Student: How does a binder hold a patch of β-strands where aromatic and aliphatic side chains lie among both acids and bases? The target is a peptidyl-glycine alpha-amidating monooxygenase-like protein from amniotes, and the binder is a nanobody.

Target sequence: MYLMMSVNTVIPPGEKVVDADIACHYKRFPMHLFAYRVHTHKLGKVVSGYRVRNGQWTLVGRQSPQLPQAFYPVEHPVDVSYDDILAARCVFSGEGRTTETHIG

Starting nanobody: QVQLQESGGGLVQAGGSLRLSCAVSGSTSSTFEMGWYRQAPGKQREFVASILFFGDTIYRDSVKGRFTISRDNAKNTVYLQMNSLKPEDTAVYYCNAKILERGRDVRFRDYWGQGTQVTVSS

The two are predicted to dock like this:
Amino acid sequence: MYLMMSVNTVIPPGEKVVDADIACHYKRFPMHLFAYRVHTHKLGKVVSGYRVRNGQWTLVGRQSPQLPQAFYPVEHPVDVSYDDILAARCVFSGEGRTTETHIG
Amino acid sequence: QVQLQESGGGLVQAGGSLRLSCAVSGSTSSTFEMGWYRQAPGKQREFVASILFFGDTIYRDSVKGRFTISRDNAKNTVYLQMNSLKPEDTAVYYCNAKILERGRDVRFRDYWGQGTQVTVSS
Repeated sequence: MYLMMSVNTVIPPGEKVVDADIACHYKRFPMHLFAYRVHTHKLGKVVSGYRVRNGQWTLVGRQSPQLPQAFYPVEHPVDVSYDDILAARCVFSGEGRTTETHIG
Repeated sequence: QVQLQESGGGLVQAGGSLRLSCAVSGSTSSTFEMGWYRQAPGKQREFVASILFFGDTIYRDSVKGRFTISRDNAKNTVYLQMNSLKPEDTAVYYCNAKILERGRDVRFRDYWGQGTQVTVSS
């Protein structure tokens, strides 16, 4: 199991789309990704994850974090090897809010 | 060294069209997102449109249906087709690229062009 986490995101009130992007260099034994799980603050709309290899982006998974907290299958299995990059995007919305929301 | 070069701005009458281009040079092909922002005099810079590596697009509501963003990954270039232009679209348009950089630690970094003027006369 591999965990990626984003912190210190500020969501302005009324902003429809706010992105938080993270990446890490994979420096462990090869793994085969067959399932993924996403989790965010209640303002989170979509979480997506990618493998980046030689400048090529491969989607691992994309899901609403407001759906049941479960492991979802990776539609097209993805191998991850030493020196690959794992990247993720968390999308938030401040729509309907009157003050800033701090994610952390 | 990463550089962004905008082109295609100019003066056009309301209802007209322009196509902006932005080429990214000096970078490897790890460009995650490319997009356009604009700034009118005395106003804050505002989001216009963006496109992800795999083609997903996001538009500011006021330009949906009028503007189309596209990218050519082989040329590391983003385009903004602007149709049905209105005087309120007058601004300096800035290209933005969010690039995944491999250094001591891998991270995303934003790069900005110098801007191209778009002027829409009534």

Tutor: It has to cover the greasy surface while accommodating the charges. All structures and binding effects here are computed from modelled interfaces, not measured. Numbering runs sequentially along each chain, without an antibody scheme.

Student: If the binder carried R102K in CDR3, would it hold the target more firmly?

Tutor: No, about as firmly, by prediction. Arginine packs on target H25 and I85, hydrogen-bonds to H25 and forms a salt bridge with D83. Lysine keeps only the packing, which suggests those polar links add little. The starting design stays.

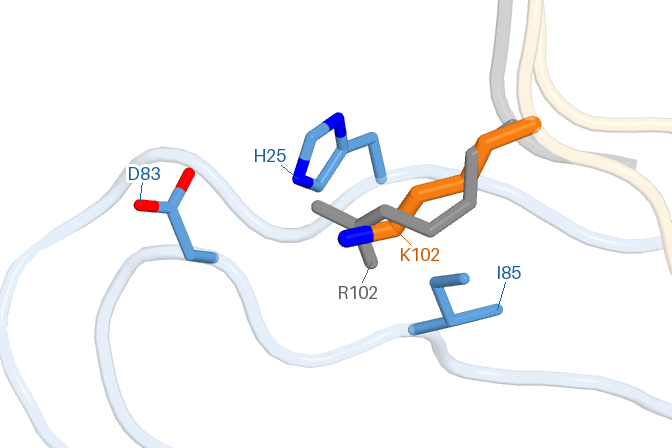
R102K beside target H25, D83 and I85, with the old side chain gray, the new one orange and target residues blue. These views use one predicted model apiece and draw its polar contacts as dashes; the description keeps to bonds found in a majority of the models.

Student: Does F54V, in CDR2, impair binding?

Tutor: No, predicted binding improves. Phenylalanine lies against target Y50, whereas valine reaches both Y50 and W57, and binder F53 gains contact with target Q56. A compact side chain may let the loop settle closer to these rings. F54V joins the best design so far.

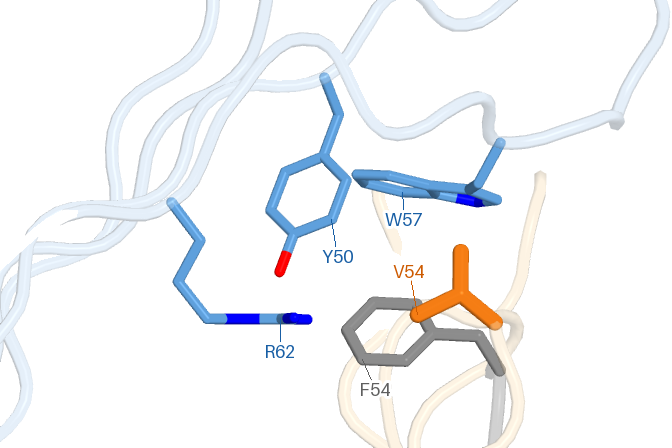
F54V with target Y50, W57 and R62.

Student: Would a variant with F32Y in CDR1 lose grip?

Tutor: Yes, its modelled grip loosens. Phenylalanine packs against target Y50, W57 and R89. Tyrosine adds a hydrogen bond to R89 but leaves Y50, and binder V54 loses both its aromatic partners. The hydroxyl seems to cost more in packing than it repays.

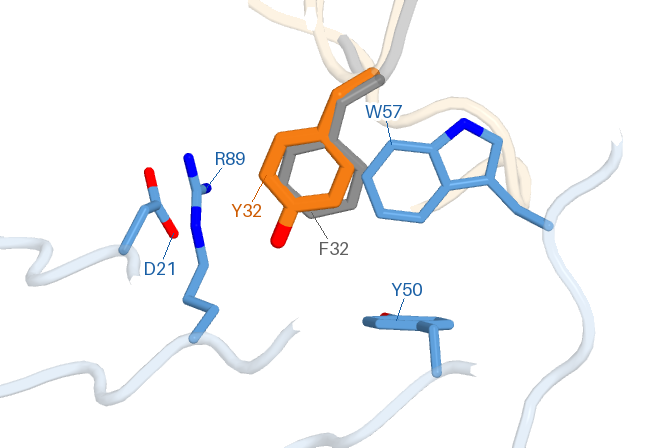
F32Y with target D21, Y50, W57 and R89.

Student: If the best design so far acquires L52M in CDR2, which way does binding move?

Tutor: Downward, in the prediction. Leucine only grazes target Y50 and R89, and methionine packs on both. However, binder F53 loses target Q56 and binder V54 loses target W57, so the longer chain may displace its neighbours.

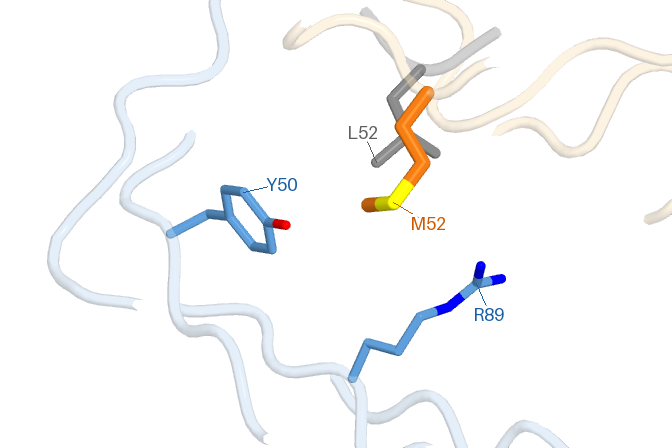
L52M with target Y50 and R89.

Student: Does binding survive R102S in CDR3 intact?

Tutor: No, it is predicted to weaken. In this design, arginine rests on target I85 and hydrogen-bonds to the D83 backbone, while serine scarcely reaches H25 or I85. Binder F53 and V54 lose contacts too. Since lysine is tolerated, a long, positive side chain may be what matters.

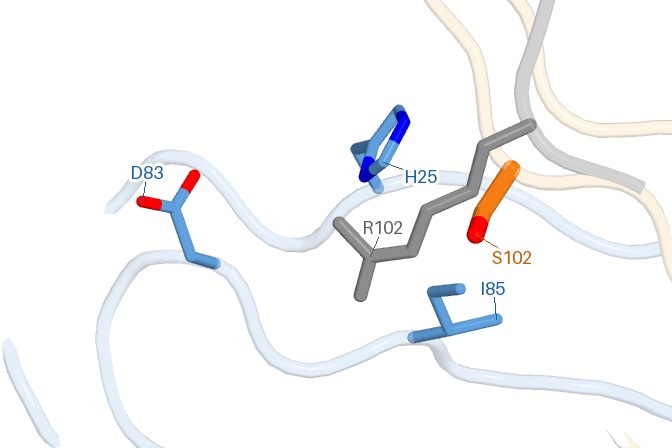
R102S with target H25, D83 and I85.

Student: With K98I and V106L together in CDR3, would the hold be firmer?

Tutor: No, the computed hold is about the same. Isoleucine gives up lysine's salt bridge to target D21, but also its like-charge encounter with target R89. Leucine keeps valine's contacts with target A23, H25 and I85 and adds C24. The effects could be small or could cancel; neither swap is kept.

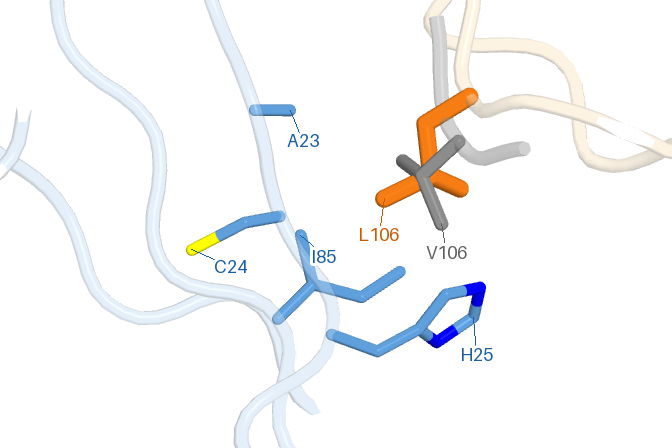
V106L with target A23, C24, H25 and I85.

Student: Does F53L in CDR2, combined with R102K, impair binding?

Tutor: Yes, predicted binding is badly impaired. Leucine keeps target W57 but loses phenylalanine's contact with Q56. Lysine stays on target I85 without the hydrogen bond to the D83 backbone. R102K alone is neutral in the starting design, so suspicion falls on F53L, though that swap is never tested alone.

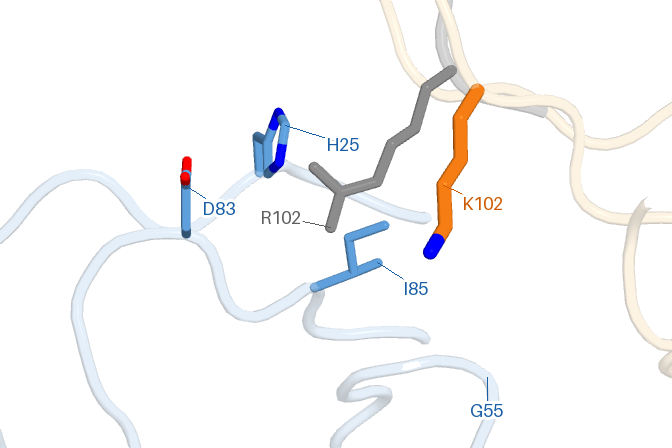
R102K with target H25, G55, D83 and I85.

Student: Would the binder lose grip with F108L in CDR3?

Tutor: Yes, its predicted grip loosens sharply. Phenylalanine spans target D21, I22 and W57, and leucine no longer reaches I22. New salt bridges, from binder D61 to target K16 and binder K98 to target D19, don't compensate. A broad, flat ring probably covers this surface better.

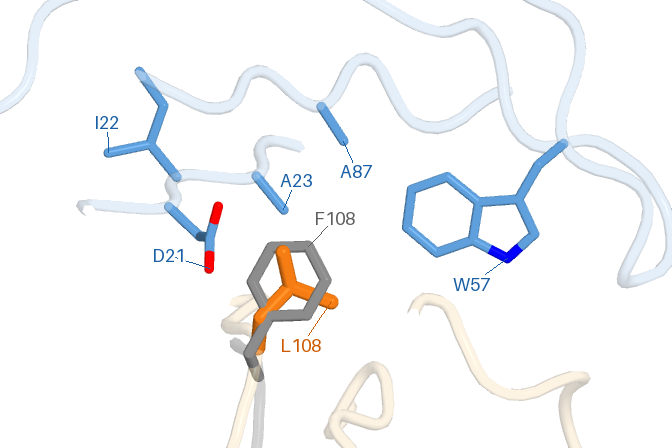
F108L with target D21, I22, A23, W57 and A87.

Student: Where does binding go with F32G in CDR1 plus F108T in CDR3?

Tutor: Steeply downward, by prediction. Both rings that flank target W57 are gone, and no reliable bound arrangement emerges, so new contacts can't be described. Losing so much hydrophobic surface is a plausible cause, but the two swaps can't be separated.

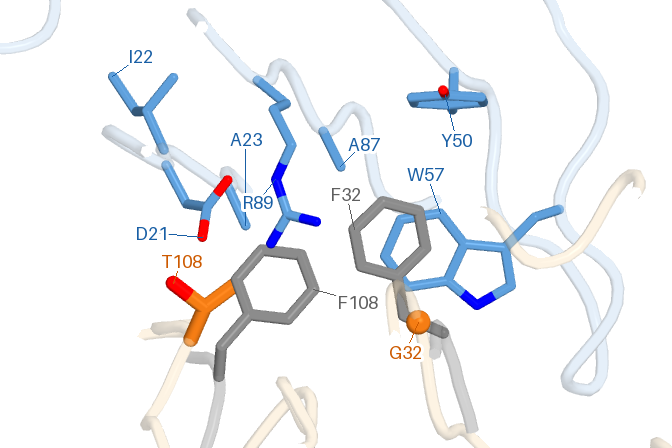
F32G and F108T with target D21, I22, A23, Y50, W57, A87 and R89.

Student: Does binding come through S30T, in CDR1, intact?

Tutor: No, modelled binding weakens. Serine sits against target G55 and W57; threonine does too, adding a hydrogen bond to the G55 backbone. Yet binder V54 leaves target Y50 and W57, and binder F53 trades target Q56 for Y50. The extra methyl may unsettle CDR2.

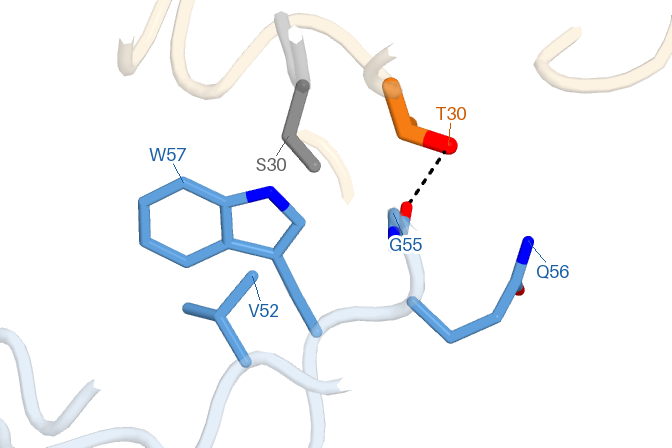
S30T with target V52, G55, Q56 and W57.

Student: Would L100V with F108R, both in CDR3, give a firmer hold?

Tutor: No, a far weaker one is predicted, with no trustworthy placement on the target. The original leucine nestles among target A23, V52, W57 and I85. Shortening it while putting a charge in place of the nearby ring probably spoils this hydrophobic cluster, though each swap's share is unknown.

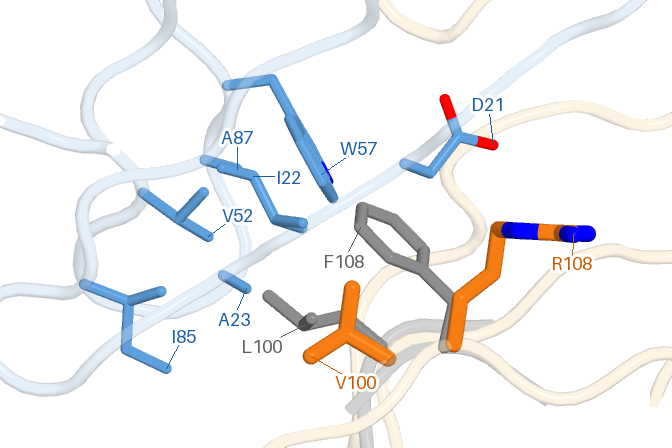
L100V and F108R, laid onto the earlier design's pose, with target D21, I22, A23, V52, W57, I85 and A87.

Student: Do T31S in CDR1 and V106P in CDR3 together impair binding?

Tutor: No, they improve predicted binding. Serine, like threonine, only brushes target W57. Proline keeps valine's packing on target A23, H25 and I85 and adds C24, while binder G103 gains a backbone hydrogen bond to target H25. Leucine also reaches C24, so proline's rigidity may matter more than that contact, but neither swap is isolated. Both enter the best design so far.

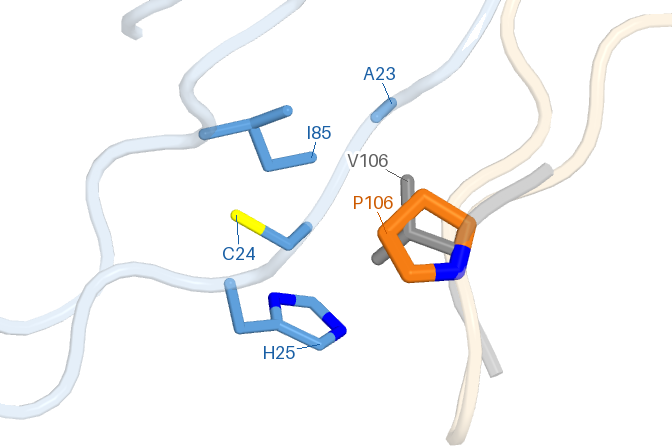
V106P with target A23, C24, H25 and I85.

Student: If V54M were made in CDR2, would the grip slip?

Tutor: Yes, greatly, in the model. Valine touches target Y50 and W57, while methionine finds no lasting partner, and binder S30, F53 and L100 each lose a contact. With valine also beating phenylalanine, this spot appears to suit a short, branched side chain.

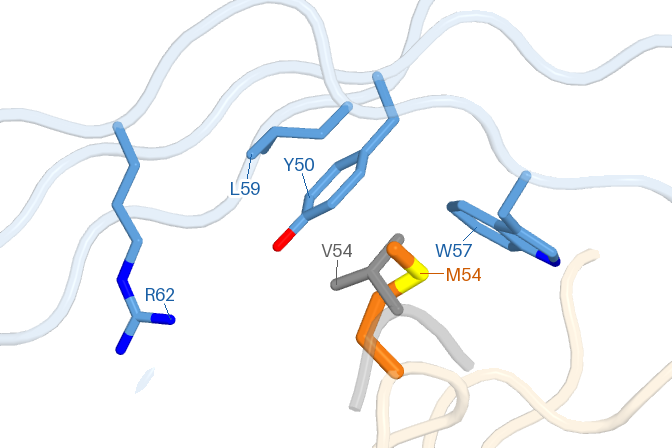
V54M with target Y50, W57, L59 and R62.

Student: Which direction does binding take with F32W in CDR1?

Tutor: Far downward, as computed. Tryptophan keeps phenylalanine's packing on target Y50, W57 and R89 and adds a hydrogen bond to D21, while binder P106 loses target I85. Those contacts hardly explain so large a drop. Since tyrosine also fares worse, there may be little room beyond a plain phenyl ring.

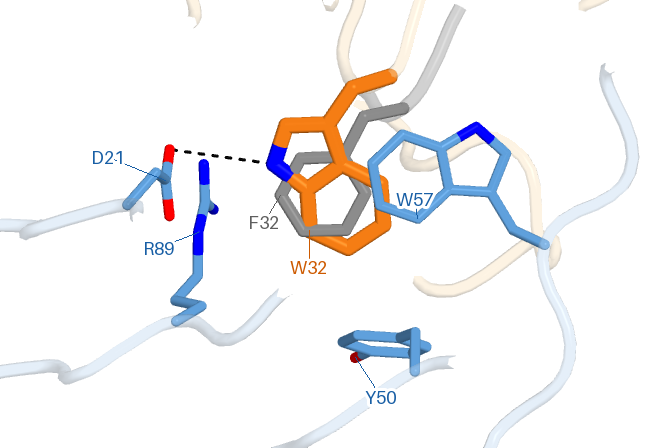
F32W with target D21, Y50, W57 and R89.

Student: Does binding survive I58R in CDR2?

Tutor: Yes, and it is predicted to improve. Isoleucine has no consistent target contact, whereas arginine reaches a salt bridge with target D19. It also approaches the positive target R89, but the attraction apparently wins, and no existing contact is lost. I58R is carried forward.

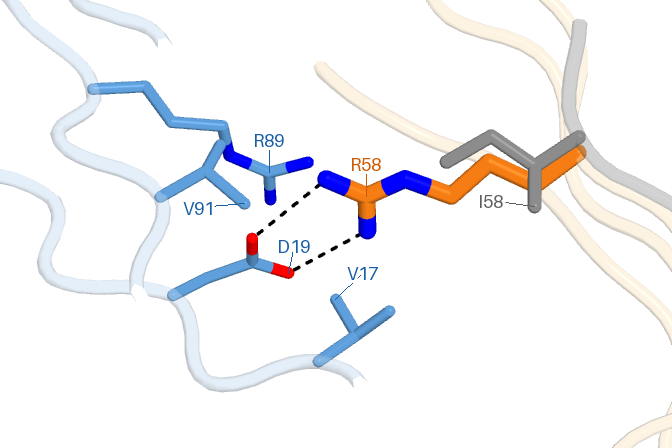
I58R with target V17, D19, R89 and V91.

Student: Would G103S in CDR3 make the binder hold more firmly?

Tutor: No, about as firmly, by prediction. Glycine and serine both hydrogen-bond to target H25 through their own backbone, so the added side chain probably has little to do. Glycine stays.

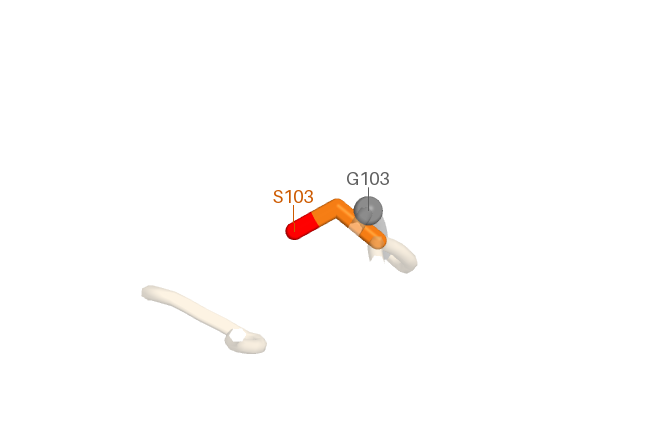
G103S, with no target residue close enough to be drawn.

Student: Does S31L in CDR1 impair binding?

Tutor: No, predicted binding is essentially unchanged. Serine skims target W57, and leucine hydrogen-bonds to it through the binder's backbone. Binder R102 gains packing on target H25, while binder S30 loses its bond to the target G55 backbone. These shifts may balance, and the swap isn't kept.

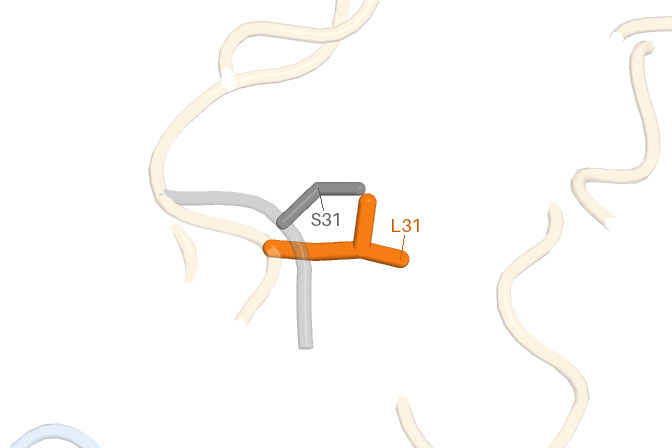
S31L, with no target residue near enough to be shown.

Student: Would S31N in CDR1 with R104L in CDR3 loosen the grip?

Tutor: Yes, the predicted grip is far looser, and the model settles on no dependable pose. Beforehand, serine only skims target W57 and arginine only skims target H25, so the contacts don't explain this, and neither swap can be singled out.

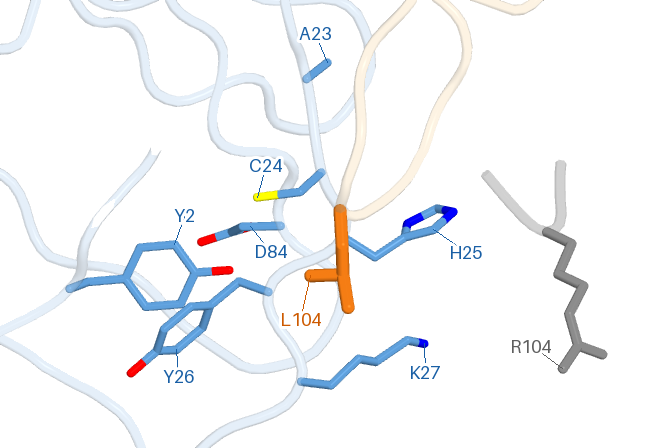
R104L, laid onto the earlier design's pose, with target Y2, A23, C24, H25, Y26, K27 and D84.

Student: Which design comes out best overall?

Tutor: The one carrying T31S, F54V, I58R and V106P. It is predicted to bind far better than the start, with moderate confidence in its modelled interface.

Final nanobody: QVQLQESGGGLVQAGGSLRLSCAVSGSTSSSFEMGWYRQAPGKQREFVASILFVGDTRYRDSVKGRFTISRDNAKNTVYLQMNSLKPEDTAVYYCNAKILERGRDPRFRDYWGQGTQVTVSS

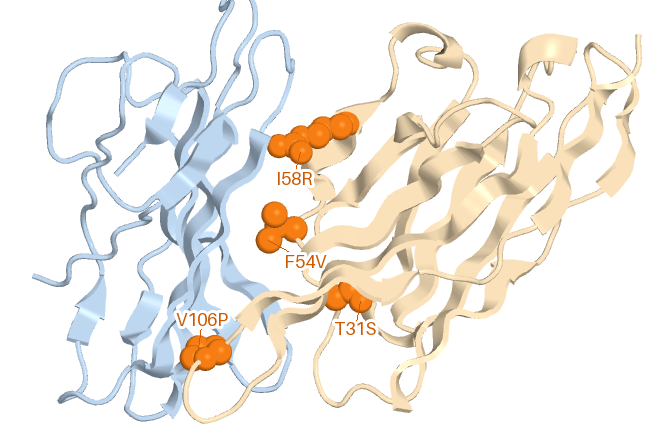
The whole final complex, with the target pale blue, the binder pale orange and side chains that differ from the start as orange spheres.

Student: So what does this target want from a binder?

Tutor: The predictions favor close hydrophobic packing around target W57 and Y50. That means phenylalanine at binder positions 32 and 108, a compact valine at 54, and probably phenylalanine at 53 and leucine at 100, although those two change only in paired swaps.

Along target A23 to H25 and I85, they favor a long, positive residue at binder 102 and proline at 106, the latter seen only alongside serine at 31. Among the charges, they favor arginine at binder 58, facing target D19.

They disfavor enlarging binder positions 30, 32 and 54, putting methionine at 52, shrinking 102 to serine, or removing the ring at 108. An added hydrogen bond or salt bridge looks most useful when the surrounding packing stays in place.